Q: What chemical problem does this site pose? The target is a DUF5678 domain-containing protein from a Cloacimonadota bacterium, and the binder is a nanobody. Residues are numbered sequentially along each chain.
Target sequence: MEPSCEKFLRSIEDTKWVIQNLDSIKKKFKGKFIAVLNRKVIAHHKNIESLMSEVESKFPDDVEFITTEFIGLKEIKVIL
Starting nanobody: EVQLVESGGGLVQAGGSLRLSCVASGITSSPKRRAWYRQPPGNERDWVATIADGHTGYADSVKGRFTVSRDNAKNTLYLQMNSLEPEDTATYYCWDQRYAIWGQGTLVTVSS

Co-folded model of the target and the binder:
């Protein structure tokens, strides 16, 4: 299995993890953008630019496989 | 400022096809990864398809029937859905990794 394929499948699992654990994630990160890798919040910030800068610095080889979410105040009503 | 707007949903008979579009506005950086998700009535949001730099991936339930693509000049993500089944009935959402944002969704109903 190619390394990018494995990382890609893990990113899907990370997104499912956020959805399934949204209540606990909201308690800690309400109003923030979060980055998730391997079912862990590895960065969080109030604005997306700072979040992505941190992710690119810390995990340059994994950037496109990292799940990002806004833990919102409204309208993420659909699923989050 | 950054918005994703889905369109192309509707009612279709089983075996039919639909093409969904997701237009992004306010984008100031190159996208990294974009995806389609769907939420069937009364169920959790499920992953459908992803497109990233040189990669596409599909949920097993849609492989061979659905195709994700993107037109960067139009800032638009597409989902071509063929051989639709009633189990494909859901609200379909697009998602952008770079801005961590979801669209409002477009409803697809597949009747038998």
């Amino acid at each position: 299995m190619e390394p990018s394929c494995e990382k890609f499948l893990r990113s899907i699992e990370d997104t499912k993890w956020v959805i399934q654990n949204l209540d606990s994630i909201k308690k800690k990160f309400k109003g923030k953008f979060i980055a998730v890798l391997n079912r862990k919040v590895i960065a969080h910030h109030k604005n997306i630019e700072s979040l992505m800068s941190e992710v690119e610095s810390k995990f340059p080889d994994d950037v496109e496989f990292i799940t990002t979410e806004f833990i919102g105040l409204k309208e993420i009503k659909v699923i989050l | 400022e950054v918005q994703l707007v889905e369109s192309g949903g509707g009612l279709v008979q089983a075996g039919g096809s639909l093409r969904l579009s997701c237009v992004a506005s306010g984008i100031t950086s190159s996208p990294k990864r974009r995806a389609w998700y769907r939420q069937p009535p009364g169920n959790e949001r499920d992953w459908v398809a992803t497109i990233a730099d040189g990669h596409t991936g599909y949920a097993d339930s849609v492989k061979g029937r659905f195709t994700v693509s993107r037109d960067n000049a139009k800032n638009t993500l597409y989902l071509q859905m063929n051989s639709l089944e009633p189990e494909d009935t859901a609200t379909y959402y697009c998602w952008d990794q770079r801005y961590a944002i979801w669209g409002q969704g477009t409803l697809v109903t597949v009747s038998s």

A: The site mixes characters that want different partners. Target helices offer oily F8 and I12 beside polar S4, S11 and T15. Nearby lie acidic E64 and E69, oily F33 and F65, and a strand edge around I66 to T68 whose backbone can take hydrogen bonds. A binder has to cover the oily patches without stranding charge on them, and still answer the acids and the backbone. Both the structures and the binding effects discussed here are a prediction model's reasonable guesses; none has been measured.

Q: How does the starting nanobody meet that surface?

A: In the model, binder R33 in CDR1 hydrogen-bonds to target S11 and to the backbone of E64 and I66. In CDR2, T50 lies against F8 and H55 meets S4. In CDR3, Q97 holds the strand edge and R98 pairs with E49. Framework W47 covers I12. This is the first parent.

Q: Take G57 in CDR2, which only grazes target F8. What does G57T do?

A: Predicted affinity falls steeply, so the parent stays. Glycine has no side chain, and the model finds no dependable placement for the threonine. A likely reason is that the added bulk is unwelcome beside F8.

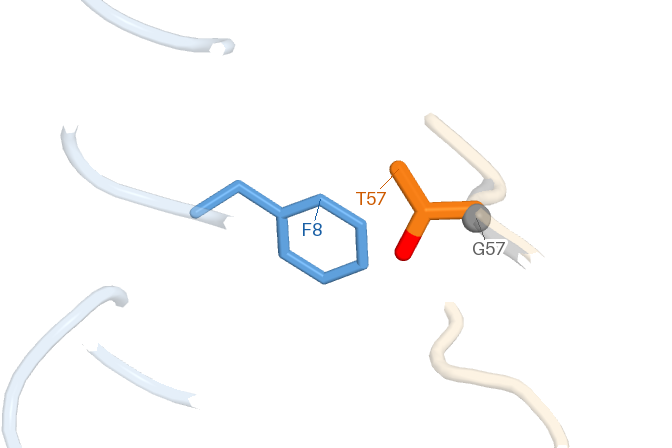
G57T in close-up, with the old side chain gray, the new one orange and target residue F8 blue. Only one of the repeated predictions is pictured each time, with dashes for its possible hydrogen bonds; the discussion ignores those that don't recur across predictions.

Q: What about G57F+Q97Y, which puts an aromatic ring at that glycine and another in CDR3?

A: This design also shows a large drop in predicted affinity, and the parent is kept. Q97 had hydrogen-bonded to the backbone of target V63 and I66 and rested on E64 and T68. Neither new ring gets a reliable position. Both are much bulkier than what they replace, which may be the trouble, but the pair can't be split into separate effects.

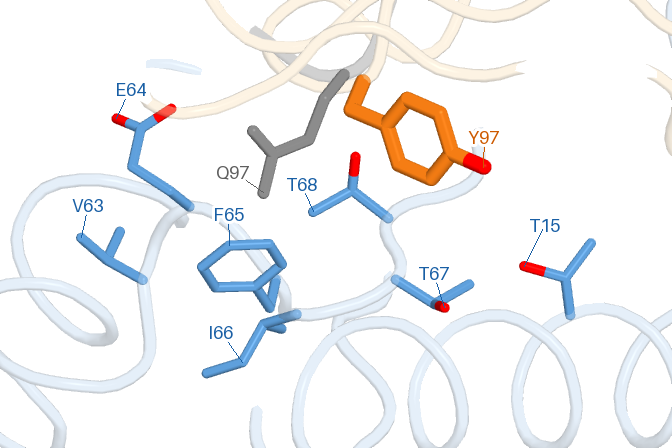
Q97Y in close-up, with target residues T15, V63, E64, F65, I66, T67 and T68.

Q: And R33S+G57S, two small polar residues?

A: Predicted affinity decreases, and the parent is unchanged. Serine at 33 is shorter and uncharged, so it probably can't replace the arginine's reach to S11 and to the backbone of E64 and I66. Serine at 57 adds a side chain near F8. The model places neither with confidence, and the loss can't be assigned to one of them.

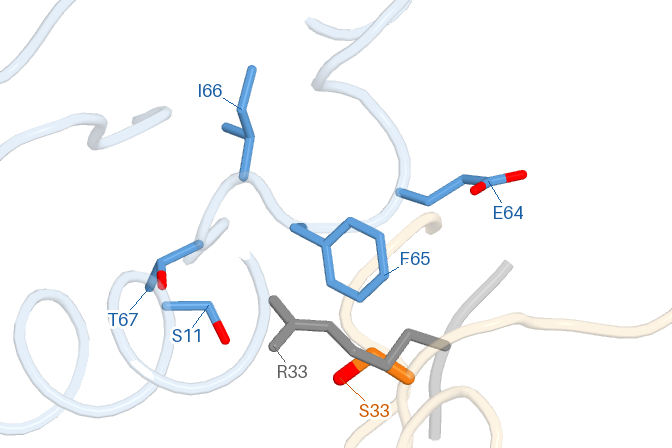
R33S in close-up, with target residues S11, E64, F65, I66 and T67.

Q: R33D tests position 33 alone, turning its charge from positive to negative. How does it fare?

A: Badly: predicted affinity falls by a wide margin, and R33 remains in the parent. The arginine's bonds to S11 and to the E64 and I66 backbone have no clear successor, since the aspartate's position is uncertain. The likely reason is charge, because an acid here faces the target's own acid, E64.

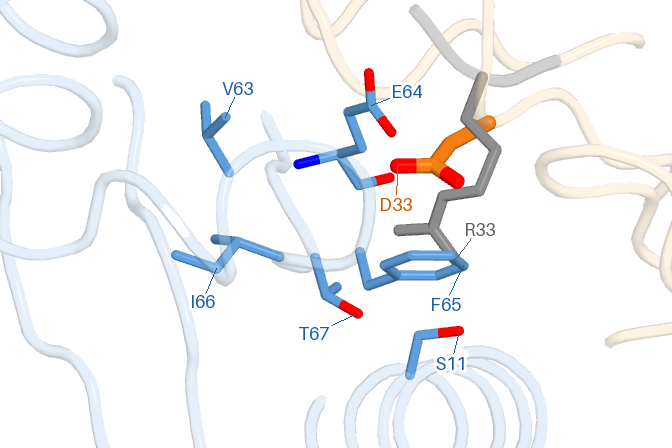
R33D in close-up, with target residues S11, V63, E64, F65, I66 and T67.

Q: A52 sits in CDR2 and just brushes target E64. Does A52K, with a positive charge, help?

A: No, predicted affinity falls, and alanine stays. Opposite charges would suggest a pairing with E64, yet the model can't say where the lysine goes. The contacts therefore don't explain the loss.

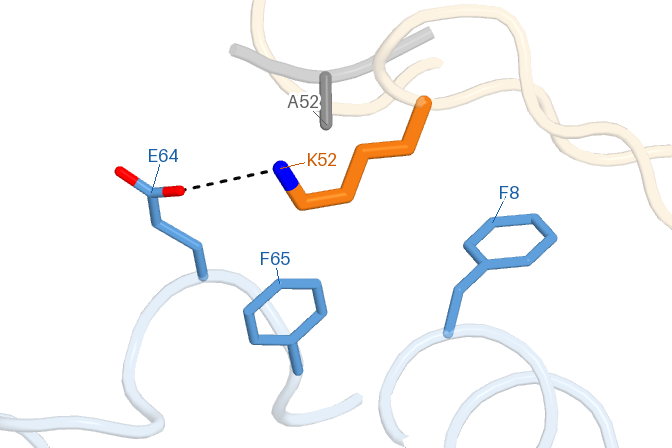
A52K in close-up, with target residues F8, E64 and F65.

Q: Then A52G+G57N, which trims position 52 and adds a polar side chain at 57?

A: Predicted affinity drops sharply, and the parent holds. A52 gives up its slight touch on E64, while N57 arrives beside F8; both new placements are unsure. Asparagine's bulk and polarity may suit that oily neighbor poorly, but the two changes came together.

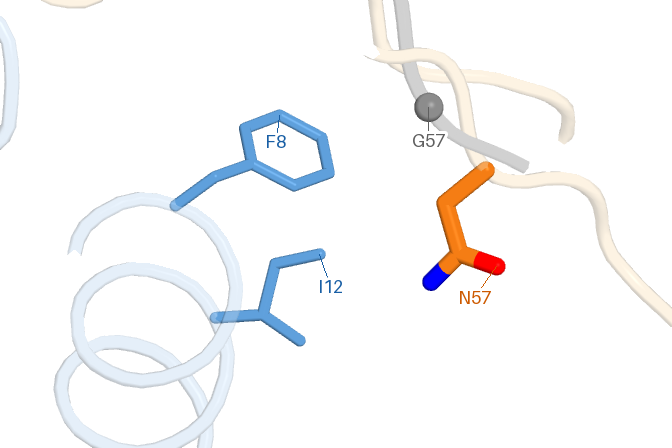
G57N in close-up, with target residues F8 and I12.

Q: T50N+A52L changes two CDR2 neighbors, T50 against F8 and A52 near E64. What follows?

A: A large decrease in predicted affinity, so neither change is carried forward. N50 is more polar than the threonine that rested on F8, and L52 is larger and oilier than alanine. With no trustworthy pose for either, this design can't show which one does the harm.

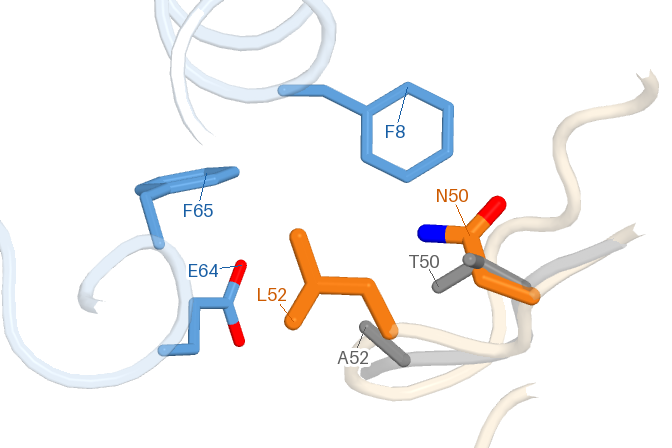
T50N+A52L in close-up, with target residues F8, E64 and F65.

Q: Q97N shortens the CDR3 side chain at the strand edge while keeping its amide. Better or worse?

A: Predicted affinity rises, and Q97N joins the parent. The old side chain bonded to the backbone of V63 and I66; the new one bonds to the backbone of I66 and T68 and to T68's side chain, and lies against T68. The binder's own backbone at 97 keeps its hydrogen bond to T68. Asparagine's shorter amide may simply fit this edge better. The whole pose also shifts, with W47 now reaching T15 and K16, so the gain may not be wholly local.

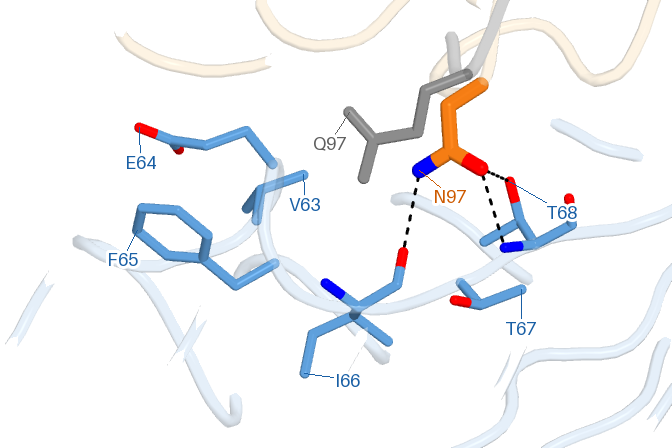
Q97N in close-up, with target residues V63, E64, F65, I66, T67 and T68.

Q: On that new parent, K32 lies against E64, and R33 bonds to S11, T15, T67 and the E64 backbone. What does K32G+R33K do?

A: Predicted affinity stays about level, so the parent is retained. G32 makes no steady contact with the target, and K33 keeps only a hydrogen bond to T67, while A52 gains contact with F65. Lysine preserves the positive charge at 33, which may help explain why so many lost contacts cost so little.

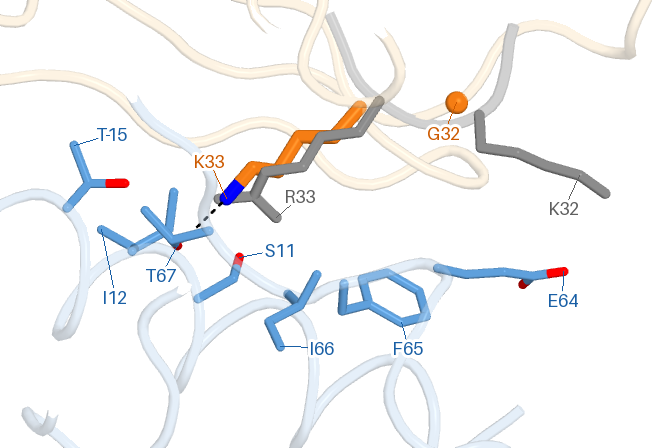
K32G+R33K in close-up, with target residues S11, I12, T15, E64, F65, I66 and T67.

Q: And K32L alone, swapping that CDR1 charge for an oily side chain?

A: Predicted affinity decreases, and K32 stays. The lysine had rested along E64, whereas the leucine scarcely meets it. An uncharged, oily group is presumably a poorer partner for an acid.

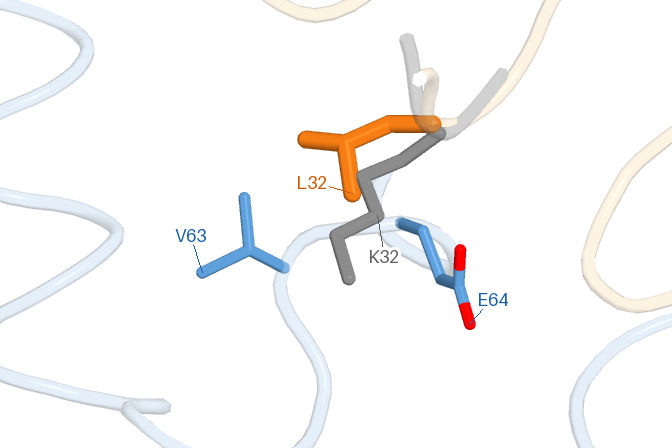
K32L in close-up, with target residues V63 and E64.

Q: T50 now lies against both F8 and I12. Could T50K keep that and add bonds?

A: It does both in the model, yet predicted affinity falls and the parent stands. K50 still covers F8 and I12 and adds hydrogen bonds to S11, through side chain and backbone, and to T15. K32 also gains a salt bridge with E64. Against this, R33 loses its bond to S11 and R98 its contact with M52. The tally of contacts doesn't account for the loss.

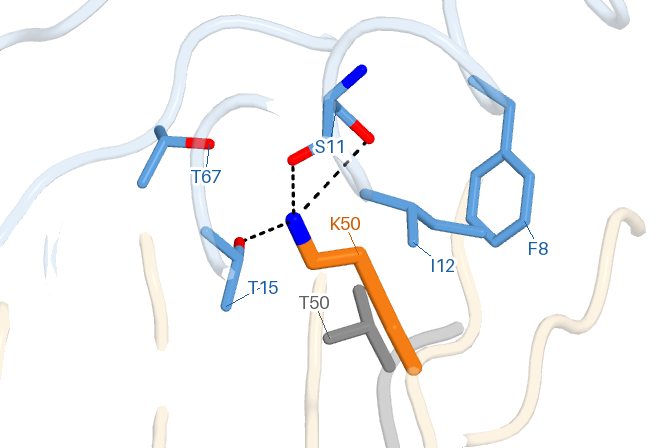
T50K in close-up, with target residues F8, S11, I12, T15 and T67.

Q: How does R33Y compare, with an aromatic ring in place of the arginine?

A: Predicted affinity falls heavily, so R33 is kept. The arginine's bonds to S11, T15, T67 and the E64 backbone are put at risk, and the tyrosine has no settled position. Tyrosine can hydrogen-bond but carries no positive charge, a probable handicap beside E64.

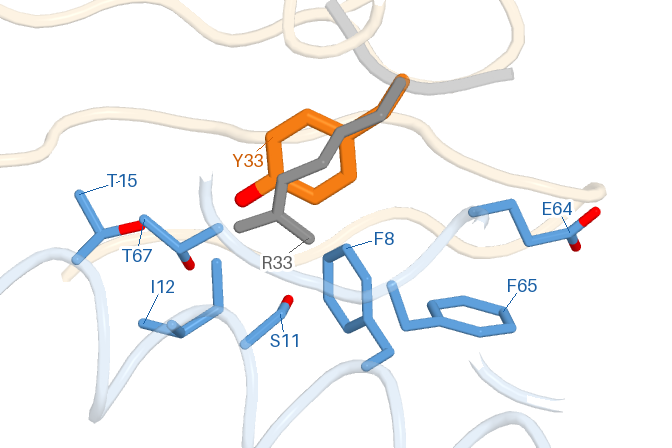
R33Y in close-up, with target residues F8, S11, I12, T15, E64, F65 and T67.

Q: What of G57N by itself, now that the glycine grazes both F8 and I12?

A: Again the predicted affinity plunges, and glycine remains. This design isolates asparagine at 57, though its placement is unclear. A polar side chain beside two oily residues, where there was none before, is a plausible cause.

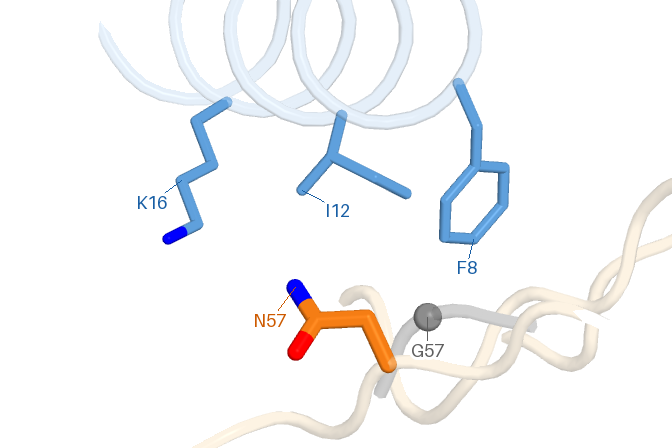
G57N in close-up, with target residues F8, I12 and K16.

Q: R33Y+I51W pairs the tyrosine with a large ring in CDR2, where I51 hardly reaches F8. Does the partner change anything?

A: Not for the better: predicted affinity is again far below the parent's, which carries on. Neither ring is placed reliably. R33Y alone already shows a large loss, so the positive charge missing near E64 may matter here too, while the share due to I51W is unknown.

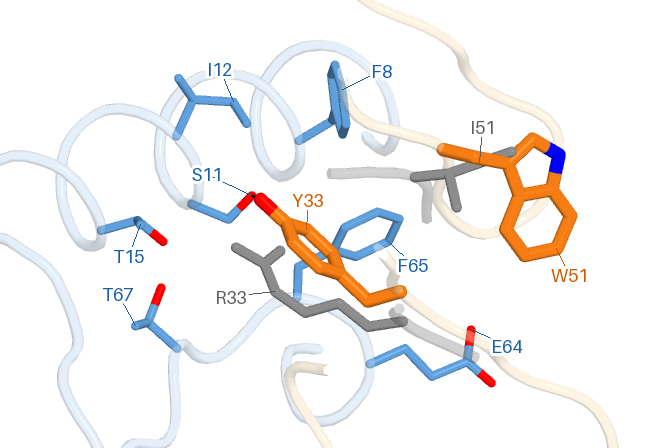
R33Y+I51W in close-up, with target residues F8, S11, I12, T15, E64, F65 and T67.

Q: D53 in CDR2 puts a negative charge near E64 and also lies against F65. What does D53N bring?

A: Almost no change in predicted affinity, and the parent keeps D53. N53 still rests on F65, and the like-charge proximity to E64 is gone. That repulsion was probably weak, since relieving it gains nothing visible.

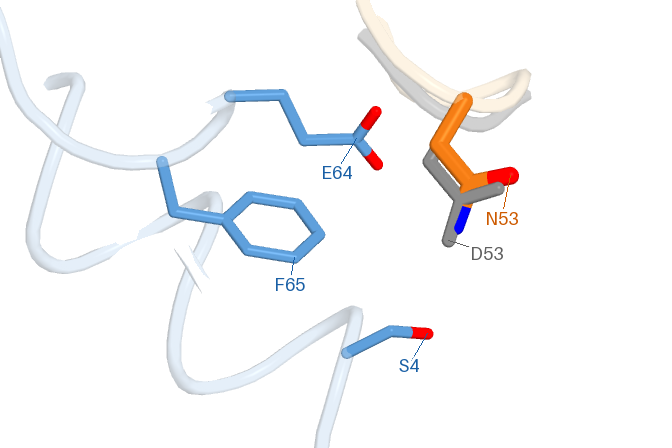
D53N in close-up, with target residues S4, E64 and F65.

Q: A52L now comes without T50N, at a position where alanine touches F8. What happens?

A: Predicted affinity increases, and A52L enters the parent beside Q97N. L52 covers F8, E64 and F65, where alanine met F8 alone. A larger oily side chain plausibly suits the two phenylalanines. R33 also gains contact with T67, while H55 loses its contact with S4. The earlier drop with T50N makes N50 a suspect, though that design had a different parent.

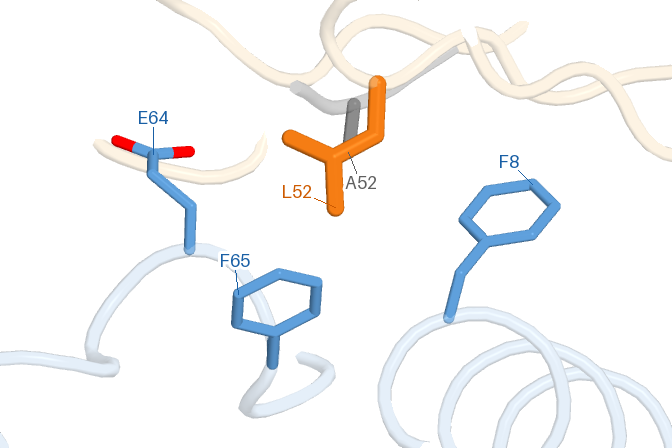
A52L in close-up, with target residues F8, E64 and F65.

Q: Then L52D, which puts an acid in the same place?

A: Predicted affinity falls, and L52 stays. D52 still meets F8 but loses F65 and E64. A small charged group is likely a poor match for oily neighbors, with acidic E64 close by. Elsewhere R33 loses T15 and T67, though H55 regains S4.

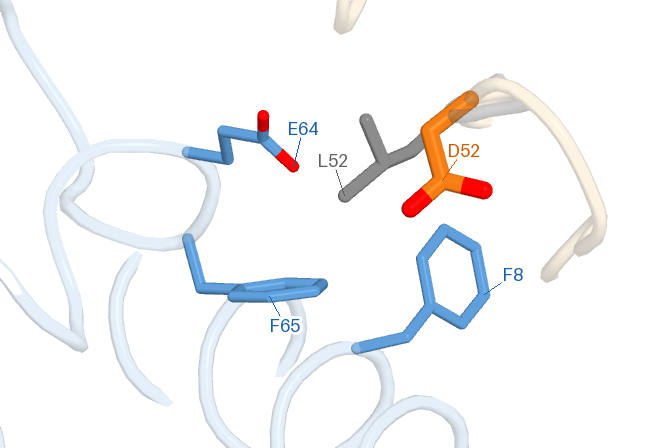
L52D in close-up, with target residues F8, E64 and F65.

Q: P31S+H55L alters CDR1 and CDR2 together. P31 has no steady contact; H55 bonds to S4 and lies against C5 and F8. What is the result?

A: Predicted affinity rises, and both changes are carried forward. L55 gives up S4 and C5 but stays on F8, where an oily side chain is a natural partner. S31 only skims E64, and the backbone of neighboring K32 gains a hydrogen bond to E64. R33 loses S11. The two changes were never separated, so the credit is shared.

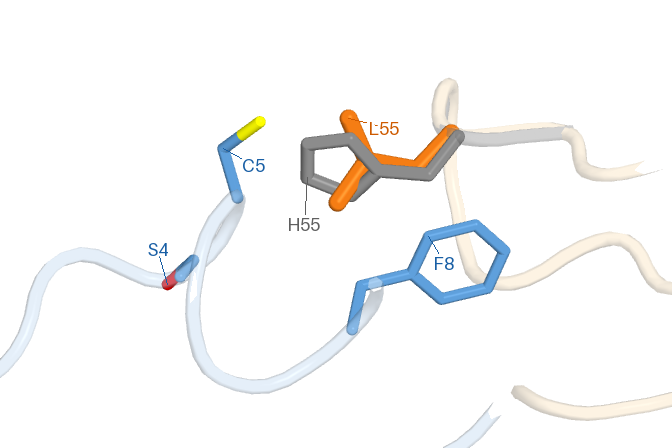
H55L in close-up, with target residues S4, C5 and F8.

Q: Which design is the overall best, then?

A: The one carrying P31S, A52L, H55L and Q97N. Its predicted affinity is far above the starting nanobody's, and its modelled interface is moderately confident.
Final nanobody: EVQLVESGGGLVQAGGSLRLSCVASGITSSSKRRAWYRQPPGNERDWVATILDGLTGYADSVKGRFTVSRDNAKNTLYLQMNSLEPEDTATYYCWDNRYAIWGQGTLVTVSS

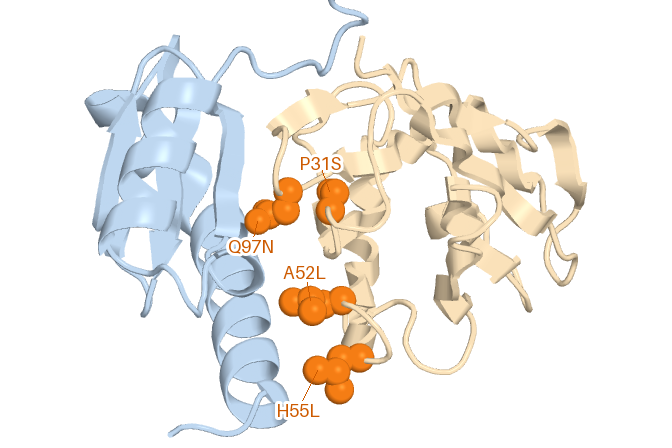
The whole final complex, with the target pale blue, the binder pale orange and the side chains that differ from the start shown as orange spheres.

Q: What does this target want from a binder?

A: The predictions favor oily side chains in CDR2 facing F8 and F65. Leucine at 52 does better than alanine, while lysine and aspartate there each do worse than the parent they replaced. Leucine at 55 looks favorable too, but was seen only with P31S. Threonine at 50 is best left alone: lysine loses despite extra bonds, and asparagine was tried only alongside A52L.

Position 57 favors glycine. Every design with a side chain there loses predicted affinity, and threonine and asparagine do so on their own.

In CDR1, position 33 favors a positive charge near E64. Aspartate and tyrosine are heavily penalized; lysine is tolerated in the one design that has it, paired with K32G. At 32, lysine is preferred to leucine, though glycine passed in that same pair.

In CDR3, a short amide at 97 suits the strand edge at I66 and T68. Tyrosine there was tried only with G57F, so its own effect is open. W47 against I12, T15 and K16, and R98 paired with E56 and E64, also belong to the final interface, but neither was varied, so their importance is untested.

What to avoid is an acid at 33 or 52, bulk at 57, and the assumption that more contacts mean tighter binding, which T50K contradicts even within the predictions.